# Minibinder design against a bacterial DNA polymerase beta domain protein

The target is the DNA polymerase beta domain region of a bacterial protein.

Target sequence: MTPLLKEARSRLEETLLAAFPDLQGVYLFGSAASGAPREDSDVDLGLLLPPGGLPPDPWKLGETGARLEGILGRPVDLVDLRRADTVFRHQVVSTGRLLLVRDPRAAAEFEMLTLSFYQKLNEERREILEEIRRTGRVLHP

Starting binder sequence: MKKEKKAKKYYEKLMELLDEYLGKKDKDKAEEMFDEVLESKSWESLIEMFSVLKKLFKDIDPKIVIKLFRLFRRVFFIVLQ

Backbone model:
């Protein structure tokens, strides 16, 4: 999987930037980023787009995905990382790989915020689980 | 053989989804276009078809658009092999 992505890197970047000129970075995640990807594994790409903007047009995401599939010969899924939930973002940051970097400061900030939000979520869950263990009931705040 | 059955299953699911969101005339047009894409085995034709399909849909749920793209591409990938 990695040799294929390395060979196609400039075409992937060109295609993604044509669709998303303000793209800040691209993460590879899922089975293709794992230690033992299958030959027919999907290529899961997380797009880091500027914060505060409108969600990307799903037709544009689909069309761009199809163009990347033509380049790679593999199914491709594109995900808007900033609109993903905290657990998903943490999984991408912690187990995925950053394939393309257009804005290194934005990527570093995104990763730091993702880790911070994930830590806060775990603290909240720990408190709830400890209360459940103590009382035997799910609390309603 | 397994690939052929899987492709038929995805194709039928795709046609059901198109029928849910398009009138008969537009669904028949979409089916004809996709059959031509499958025959040509051309990525450019697939992408061009998506451009036309966008014009046939109005105010469609983004989740349905994603499902449509996934189904179209899965059938197309199987036919390419």
């Amino acid at each position: 999987m990695t040799p294929l992505l390395k060979e196609a890197r400039s075409r992937l970047e060109e295609t993604l930037l044509a669709a998303f000129p303000d793209l800040q970075g691209v993460y590879l995640f899922g089975s293709a980023a794992s230690g033992a990807p299958r030959e027919d594994s999907d290529v899961d790409l997380g797009l880091l787009l500027p914060p505060g903007g409108l969600p990307p047009d799903p037709w544009k995401l689909g069309e761009t995905g199809a163009r990347l599939e033509g380049i790679l010969g593999r199914p491709v899924d594109l995900v808007d990382l900033r609109r993903a939930d905290t657990v998903f973002r943490h999984q991408v940051v912690s187990t995925g790989r950053l394939l393309l970097v257009r804005d290194p400061r934005a990527a570093a900030e995104f990763e730091m915020l993702t880790l911070s939000f994930y830590q806060k979520l775990n603290e909240e869950r720990r408190e709830i689980l400890e209360e459940i263990r103590r009382t035997g009931r799910v609390l309603h705040p | 053989m397994k690939k052929e059955k899987k492709a038929k299953k995805y194709y039928e699911k795709l046609m059901e989804l198109l029928d849910e969101y398009l009138g008969k005339k537009d669904k028949d047009k979409a089916e004809e276009m996709f059959d031509e894409v499958l025959e040509s085995k051309s990525w450019e034709s697939l992408i061009e078809m998506f451009s036309v399909l966008k014009k046939l849909f109005k105010d469609i749920d983004p989740k349905i658009v994603i499902k449509l793209f996934r189904l179209f591409r899965r059938v197309f990938f199987i036919v390419l092999q």

All structures and binding outcomes here are computed predictions, and none has been tested by experiment.

Variant 1. F77M replaces an aromatic ring in the binder's fourth helix with a flexible chain. The starting design has no reliable pose on the target, so Phe77 has no known contacts. Of the two, the starting design is the better predicted binder. The variant also lacks a dependable pose, leaving no contacts to explain the difference.

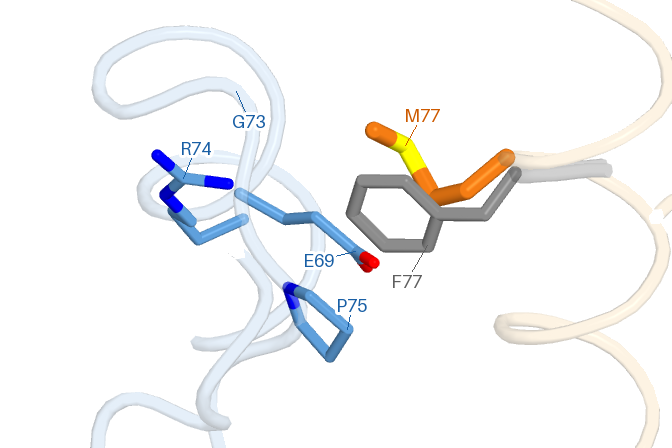
F77M beside target Glu69, Gly73, Arg74 and Pro75, with the old side chain gray, the new one orange and target residues blue, as in all close-ups. In every panel, a dashed line is a polar contact in that particular model; the text follows the consensus of the predictions, so the two can differ.

Variant 2. L53I+F69E+R73E puts a beta-branched residue in the binder's third helix and two acids in its fourth, at positions with no established contacts. The combination likely disfavors complex formation. The binder still finds no definite placement, and the three effects cannot be separated.

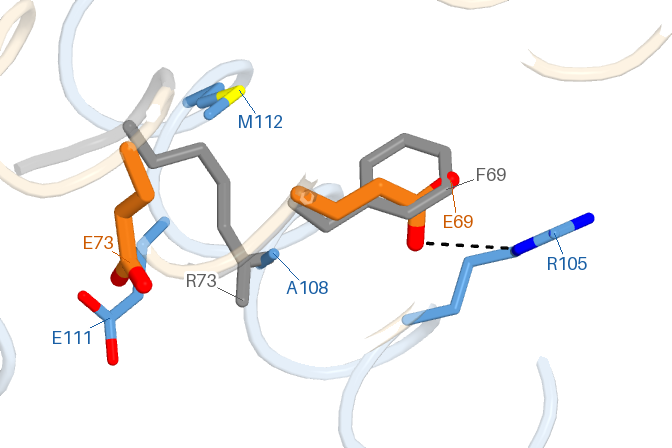
R73E and F69E near target Arg105, Ala108, Glu111 and Met112, with the old binder laid onto the new pose.

Variant 3. R70F+F77V adds a ring at one fourth-helix position and removes one at another, neither with known target partners. Bearing these mutations, the binder is predicted to bind less strongly. Its pose remains uncertain, so no structural reason can be given.

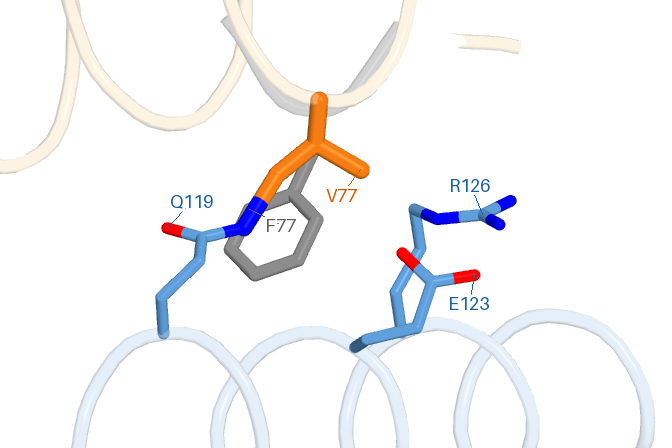
F77V near target Gln119, Glu123 and Arg126, with the old binder laid onto the new pose.

Variant 4. W43S+F69L+R73I shrinks three large binder side chains, one in the third helix and two in the fourth, whose contacts are likewise unknown. Here is what this does to the binder: it lowers predicted affinity. No trustworthy pose emerges, and the starting design remains the best design so far.

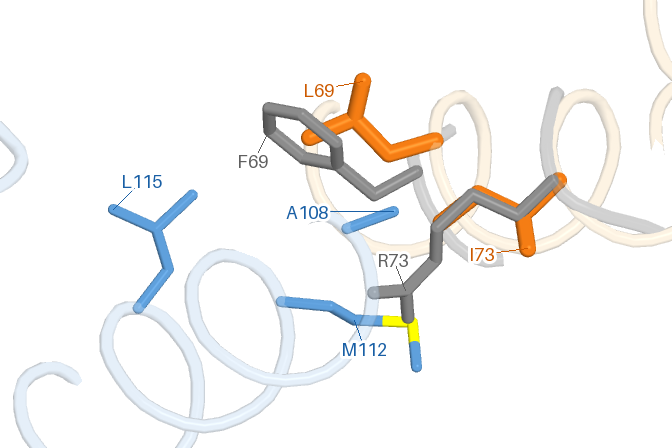
R73I and F69L near target Ala108, Met112 and Leu115, with the old binder laid onto the new pose.

Variant 5. I66K+R70K places two lysines a turn apart in the fourth helix, replacing residues with no assignable contacts. Between the starting design and this variant, the better predicted binder is the variant, by a wide margin, and both mutations are carried forward. The binder now has a defined pose, though each lysine only grazes target Asp77. Positive charge may suit that acidic neighbor, but such faint contacts do not explain so large a gain.

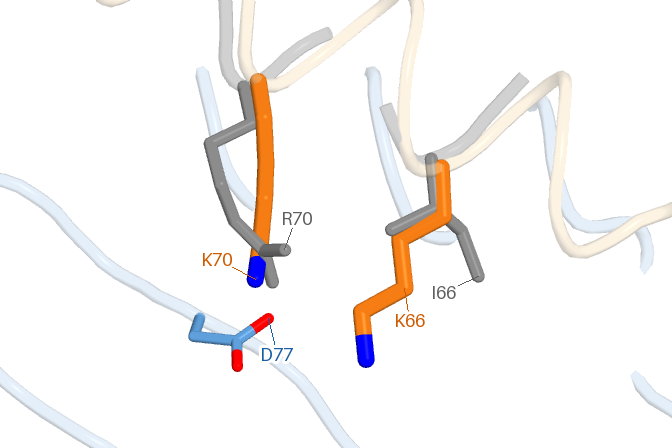
R70K and I66K with target Asp77.

Variant 6. W43L+K54W+F77Y alters three separate patches. Binder Trp43 lies against target Ala66, Glu69 and Gly70, while binder Lys54 forms a salt bridge with target Asp57 and leans on target Trp59. Binder Phe77 covers the target's loop of Gly73, Arg74 and Pro75. These mutations likely disfavor complex formation strongly. The defined pose is lost. Tryptophan cannot make the salt bridge, leucine offers less surface and tyrosine brings a hydroxyl to a packing site, so any of them could be responsible.

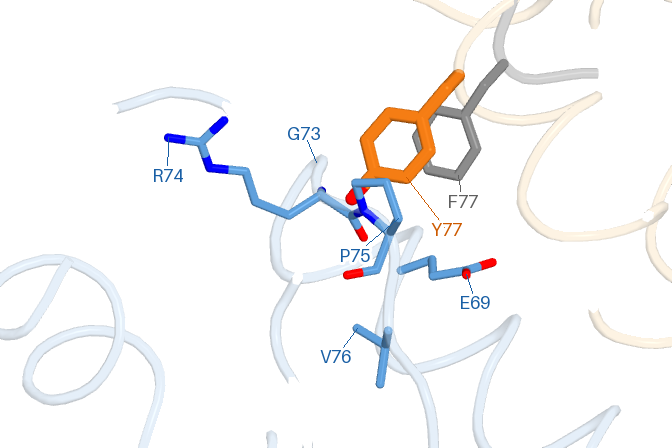
F77Y with target Glu69, Gly73, Arg74, Pro75 and Val76, with the variant laid onto the earlier design's pose.

Variant 7. L53I+F57Y+I60L makes three conservative changes around target Trp59. Binder Leu53, in the third helix, and Phe57, in the following loop, both rest on it, and binder Ile60 brushes it. With these mutations, the binder is expected to bind far less strongly. It no longer settles on a pose. The fit around Trp59 may be sensitive to small changes in shape or polarity, though no one mutation can be blamed.

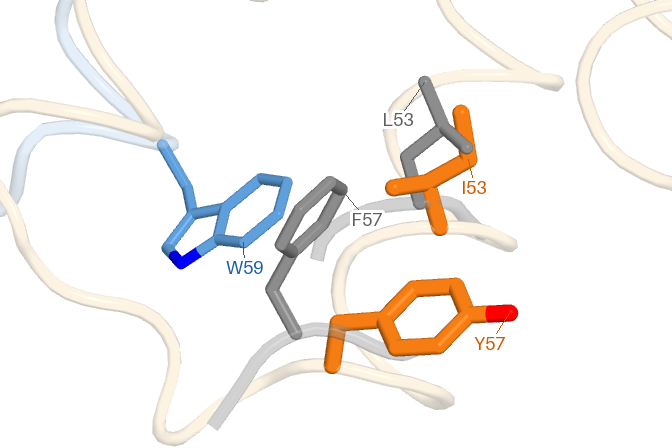
L53I and F57Y with target Trp59.

Variant 8. K54R+D61P+P62D lengthens a basic side chain and moves a proline back one place at the start of the fourth helix. Binder Lys54 contacts target Asp57 and Trp59, binder Asp61 has no stable partner, and binder Pro62 sits against target Pro58. The effect is to raise predicted affinity, and the variant becomes the best design so far. Arg54 keeps the salt bridge and the packing, Pro61 stays clear of the target, and Asp62 still meets Pro58. Binder Lys66 now also reaches Pro58, and binder Arg73 gains a hydrogen bond to the backbone of target Gly62 and contact with target Gly65. Arginine's flat guanidinium group may suit Trp59, or the shifted proline may seat the helix better, but neither is tested alone.

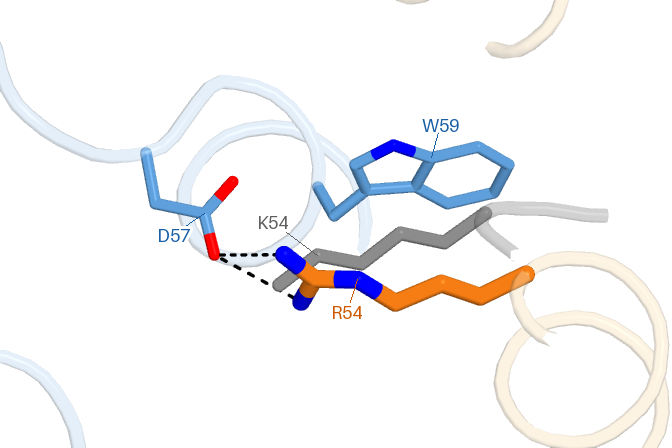
K54R with target Asp57 and Trp59.

Variant 9. V65A+F77V trims two hydrophobic residues of the fourth helix. Binder Val65 touches target Pro58 and Trp59, and binder Phe77 now spans target Glu69, Gly73, Arg74 and Pro75. Of the two designs, the best design so far is much the better predicted binder. The variant has no reliable pose, plausibly because the helix loses nonpolar surface at both ends of its contact with the target.

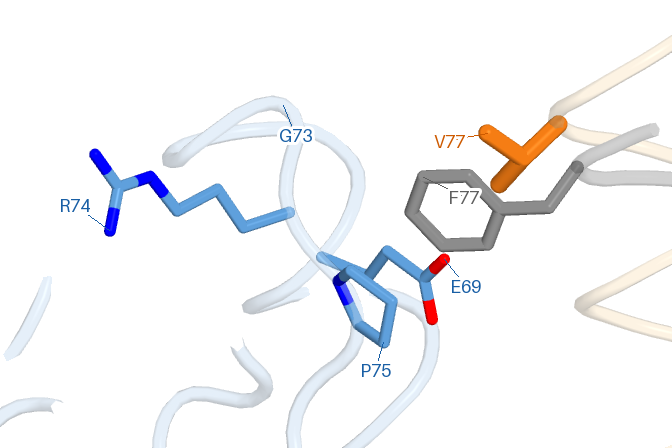
F77V with target Glu69, Gly73, Arg74 and Pro75.

Variant 10. W43N+R54L+V65S changes the binder's ring over target Ala66, Glu69 and Gly70, its salt bridge to target Asp57, and its valine against target Pro58 and Trp59. The set likely hinders complex formation severely. No dependable placement remains. Leucine cannot pair with an acid, and asparagine and serine pack less well than the residues they replace, so the losses may add up.

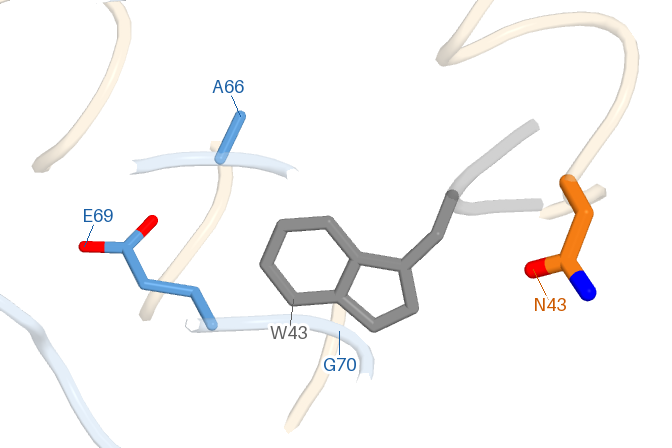
W43N with target Ala66, Glu69 and Gly70, with the variant laid onto the earlier design's pose.

Variant 11. F77D puts a short acid in place of the binder's ring on target Glu69, Gly73, Arg74 and Pro75. Bearing F77D, the binder is modelled as binding far less strongly. This single mutation is enough to lose the pose. Although target Arg74 could in principle pair with aspartate, the site seems to need a broad nonpolar face, and target Glu69 may repel the new charge. Every other replacement of Phe77 also belongs to a variant with weaker predicted binding.

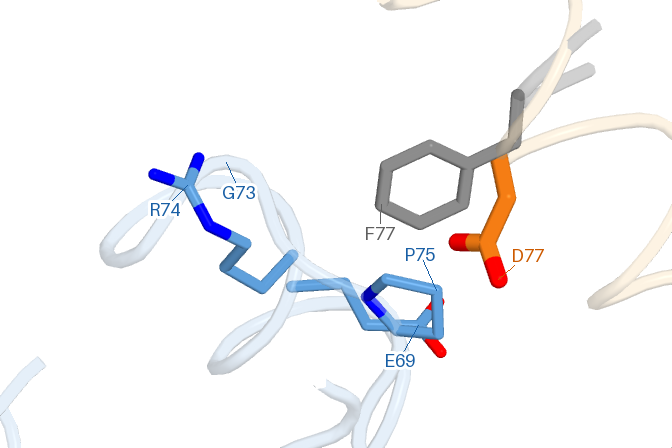
F77D with target Glu69, Gly73, Arg74 and Pro75, with the variant laid onto the earlier design's pose.

Variant 12. L53N+F69K+R73S acts on the middle of the interface. Binder Leu53 contacts target Trp59, and binder Phe69 contacts target Trp59 and Gly62. Binder Arg73 hydrogen-bonds to the backbone of target Gly62 and Val76, lies along target Gly65 and Ala66, and forms a salt bridge with target Glu69. What this does to the binder is to lower predicted affinity sharply. The pose becomes uncertain. Polar groups probably make poor cover for Trp59, and serine is too short to replace the arginine's network.

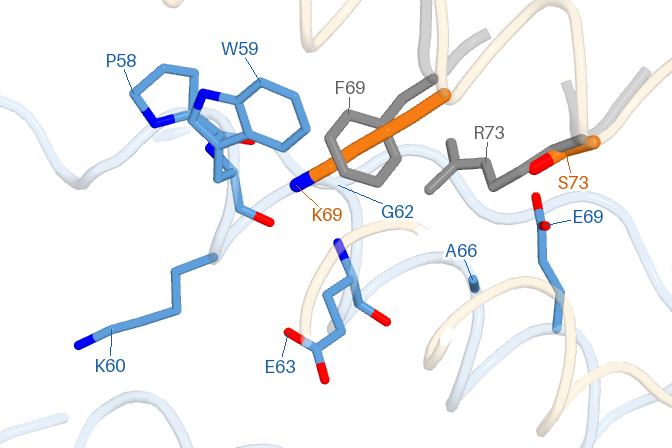
R73S and F69K with target Pro58, Trp59, Lys60, Gly62, Glu63, Ala66 and Glu69, with the variant laid onto the earlier design's pose.

Variant 13. W43K+K66G+F69I changes three binder residues facing one target helix: Trp43 on target Ala66, Glu69 and Gly70, Lys66 on target Pro58, and Phe69 on target Trp59 and Gly62. The better predicted binder of the pair is the best design so far. The variant keeps a pose, and Ile69 retains both partners, but Lys43 makes no lasting contact and Gly66 hardly reaches Pro58. Binder Phe50 picks up target Trp59 and Glu63, while binder Arg73 trades packing on target Glu69 for target Gly62. The vacated patch at position 43 and a helix-weakening glycine are both plausible costs.

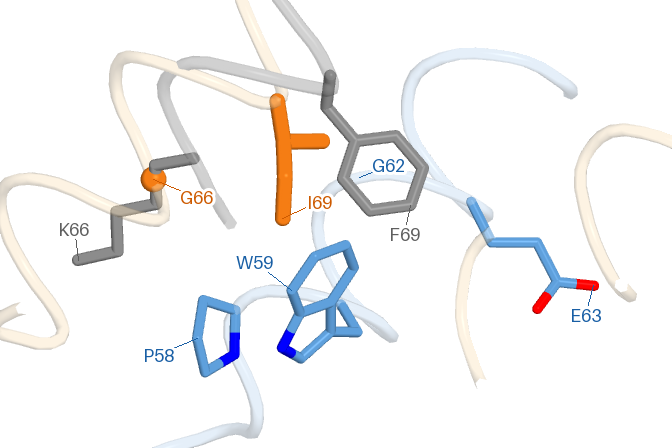
F69I and K66G with target Pro58, Trp59, Gly62 and Glu63.

Variant 14. F57L+I60R+D62P reworks the binder's loop and the start of its fourth helix. Binder Phe57 rests on target Trp59, Ile60 has no stable contact, and Asp62 lies against target Pro58. This combination likely disfavors complex formation to a large degree. Neither Leu57 nor Arg60 holds the target, Pro62 only skims Pro58, and binder Phe69 leaves target Gly62. New contacts from binder Phe50 to target Gly62, and from binder Arg74 to target Glu69 and Pro75, do not compensate. Losing the ring on Trp59 may matter, as may the consecutive prolines now at binder positions 61 and 62.

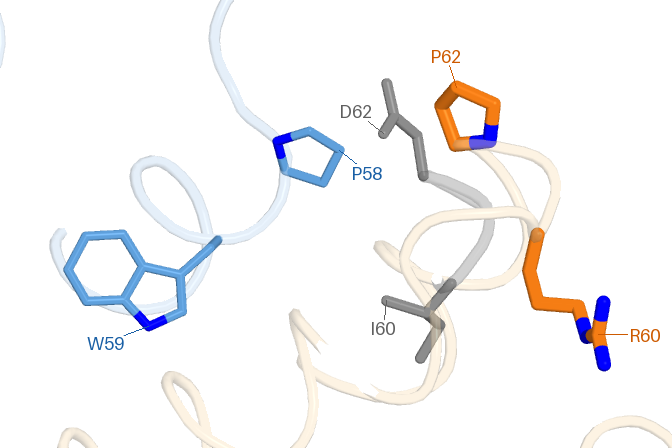
D62P and I60R with target Pro58 and Trp59.

Variant 15. L53P+K66E+R73F replaces binder Leu53 on target Trp59, binder Lys66 on target Pro58, and binder Arg73 with its backbone hydrogen bonds and salt bridge to target Glu69. Carrying these mutations, the binder is predicted to bind much more weakly. It has no well-defined pose. Proline may distort the third helix, glutamate adds negative charge toward an acidic surface, and phenylalanine cannot make arginine's polar bonds.

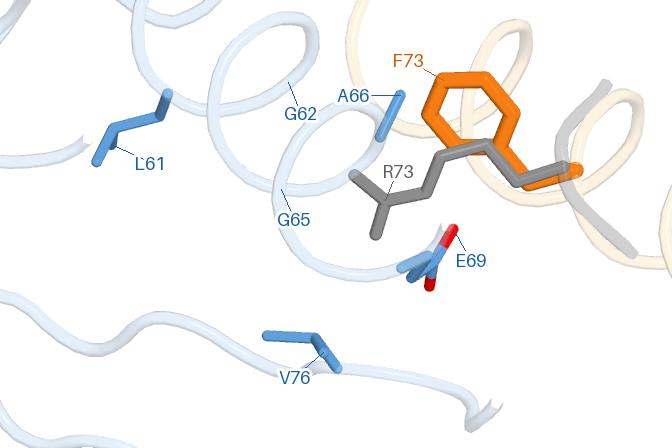
R73F with target Leu61, Gly62, Gly65, Ala66, Glu69 and Val76, with the variant laid onto the earlier design's pose.

Variant 16. W43R exchanges the binder's ring on target Ala66, Glu69 and Gly70 for a long, basic side chain. On its own, this mutation raises predicted affinity, and it is carried forward. Arg43 still packs on Glu69 and Gly70, and adds a salt bridge to Glu69 and a hydrogen bond to the backbone of Ala66. Binder Phe50 gains target Glu63 and Ala66, and binder Leu68 gains target Trp59. Meanwhile, binder Lys66 releases target Pro58, and binder Arg73 loses its bond to target Gly62 and contact with target Gly65. The guanidinium group probably helps by combining a flat surface with several hydrogen-bond donors. Charge alone may not suffice, since lysine here made no lasting contact in variant 13, albeit alongside other mutations.

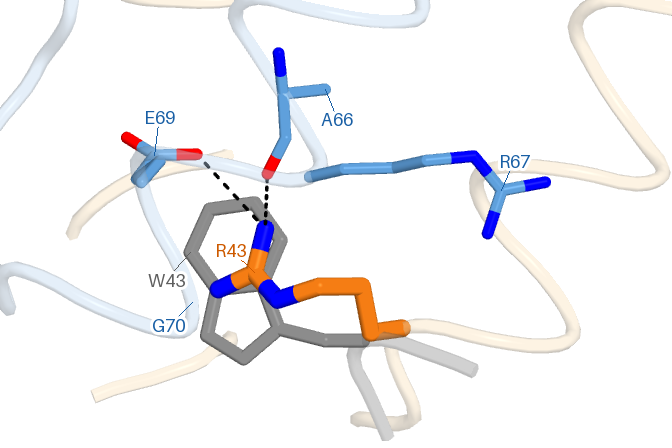
W43R with target Ala66, Arg67, Glu69 and Gly70.

Variant 17. D19K reverses a charge in the binder's first helix, where Asp19 has no stable target contact. Of the two, the best design so far and the D19K variant, neither is clearly the better predicted binder, and the mutation is not kept. Lys19 also stays away from the target, which probably explains the similar result.

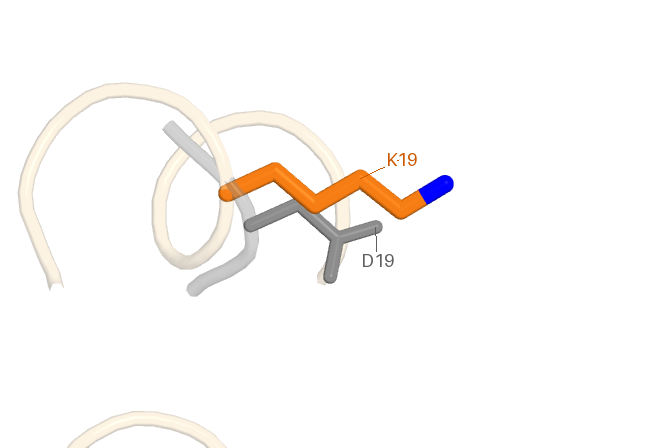
D19K, with no target residue close enough to be drawn.

The best design overall is variant 16, which carries W43R+K54R+D61P+P62D+I66K+R70K. It has a confidently modelled interface and far better predicted binding than the starting design.

Final binder sequence: MKKEKKAKKYYEKLMELLDEYLGKKDKDKAEEMFDEVLESKSRESLIEMFSVLRKLFKDIPDKIVKKLFKLFRRVFFIVLQ

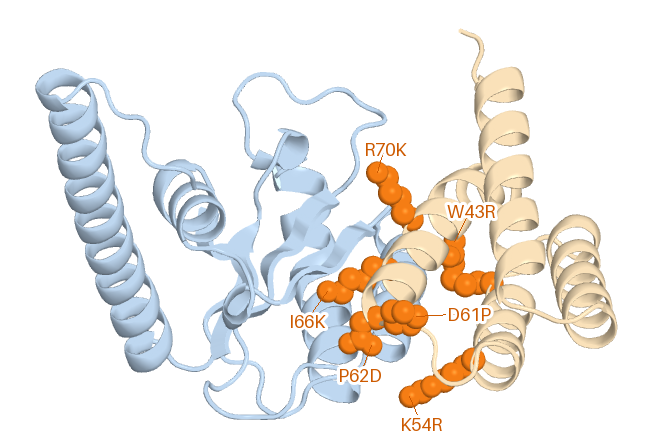
The whole final complex, with the target pale blue, the binder pale orange and side chains that differ from the start as orange spheres.

The predictions favor a binder that covers the target helix from Pro58 to Gly70 and the loop after it. Target Trp59 wants close nonpolar company, supplied by binder Leu53, Phe57, Val65, Leu68 and Phe69, while binder Asp62 and Val65 meet target Pro58. Further along, hydrophobic binder Ile47 and Phe50 cover target Glu63, Ala66 and Arg67. The patch of target Glu69, Gly73, Arg74 and Pro75 does best with phenylalanine at binder position 77.

Around this packing, the predictions favor long basic side chains facing the target's acids. Binder Arg43 pairs with target Glu69, Arg54 with target Asp57, Arg73 with target Asp77, and Arg74 with target Asp42. The lysines at binder positions 66 and 70 are worth keeping, since together they bring a large predicted gain despite making little direct contact.

The predictions argue against an acid at binder position 77. They also disfavor smaller or more polar residues around target Trp59, uncharged residues at binder positions 54 and 73, and proline or glycine in the middle of the contacting helices, although those warnings rest on variants with several mutations at once.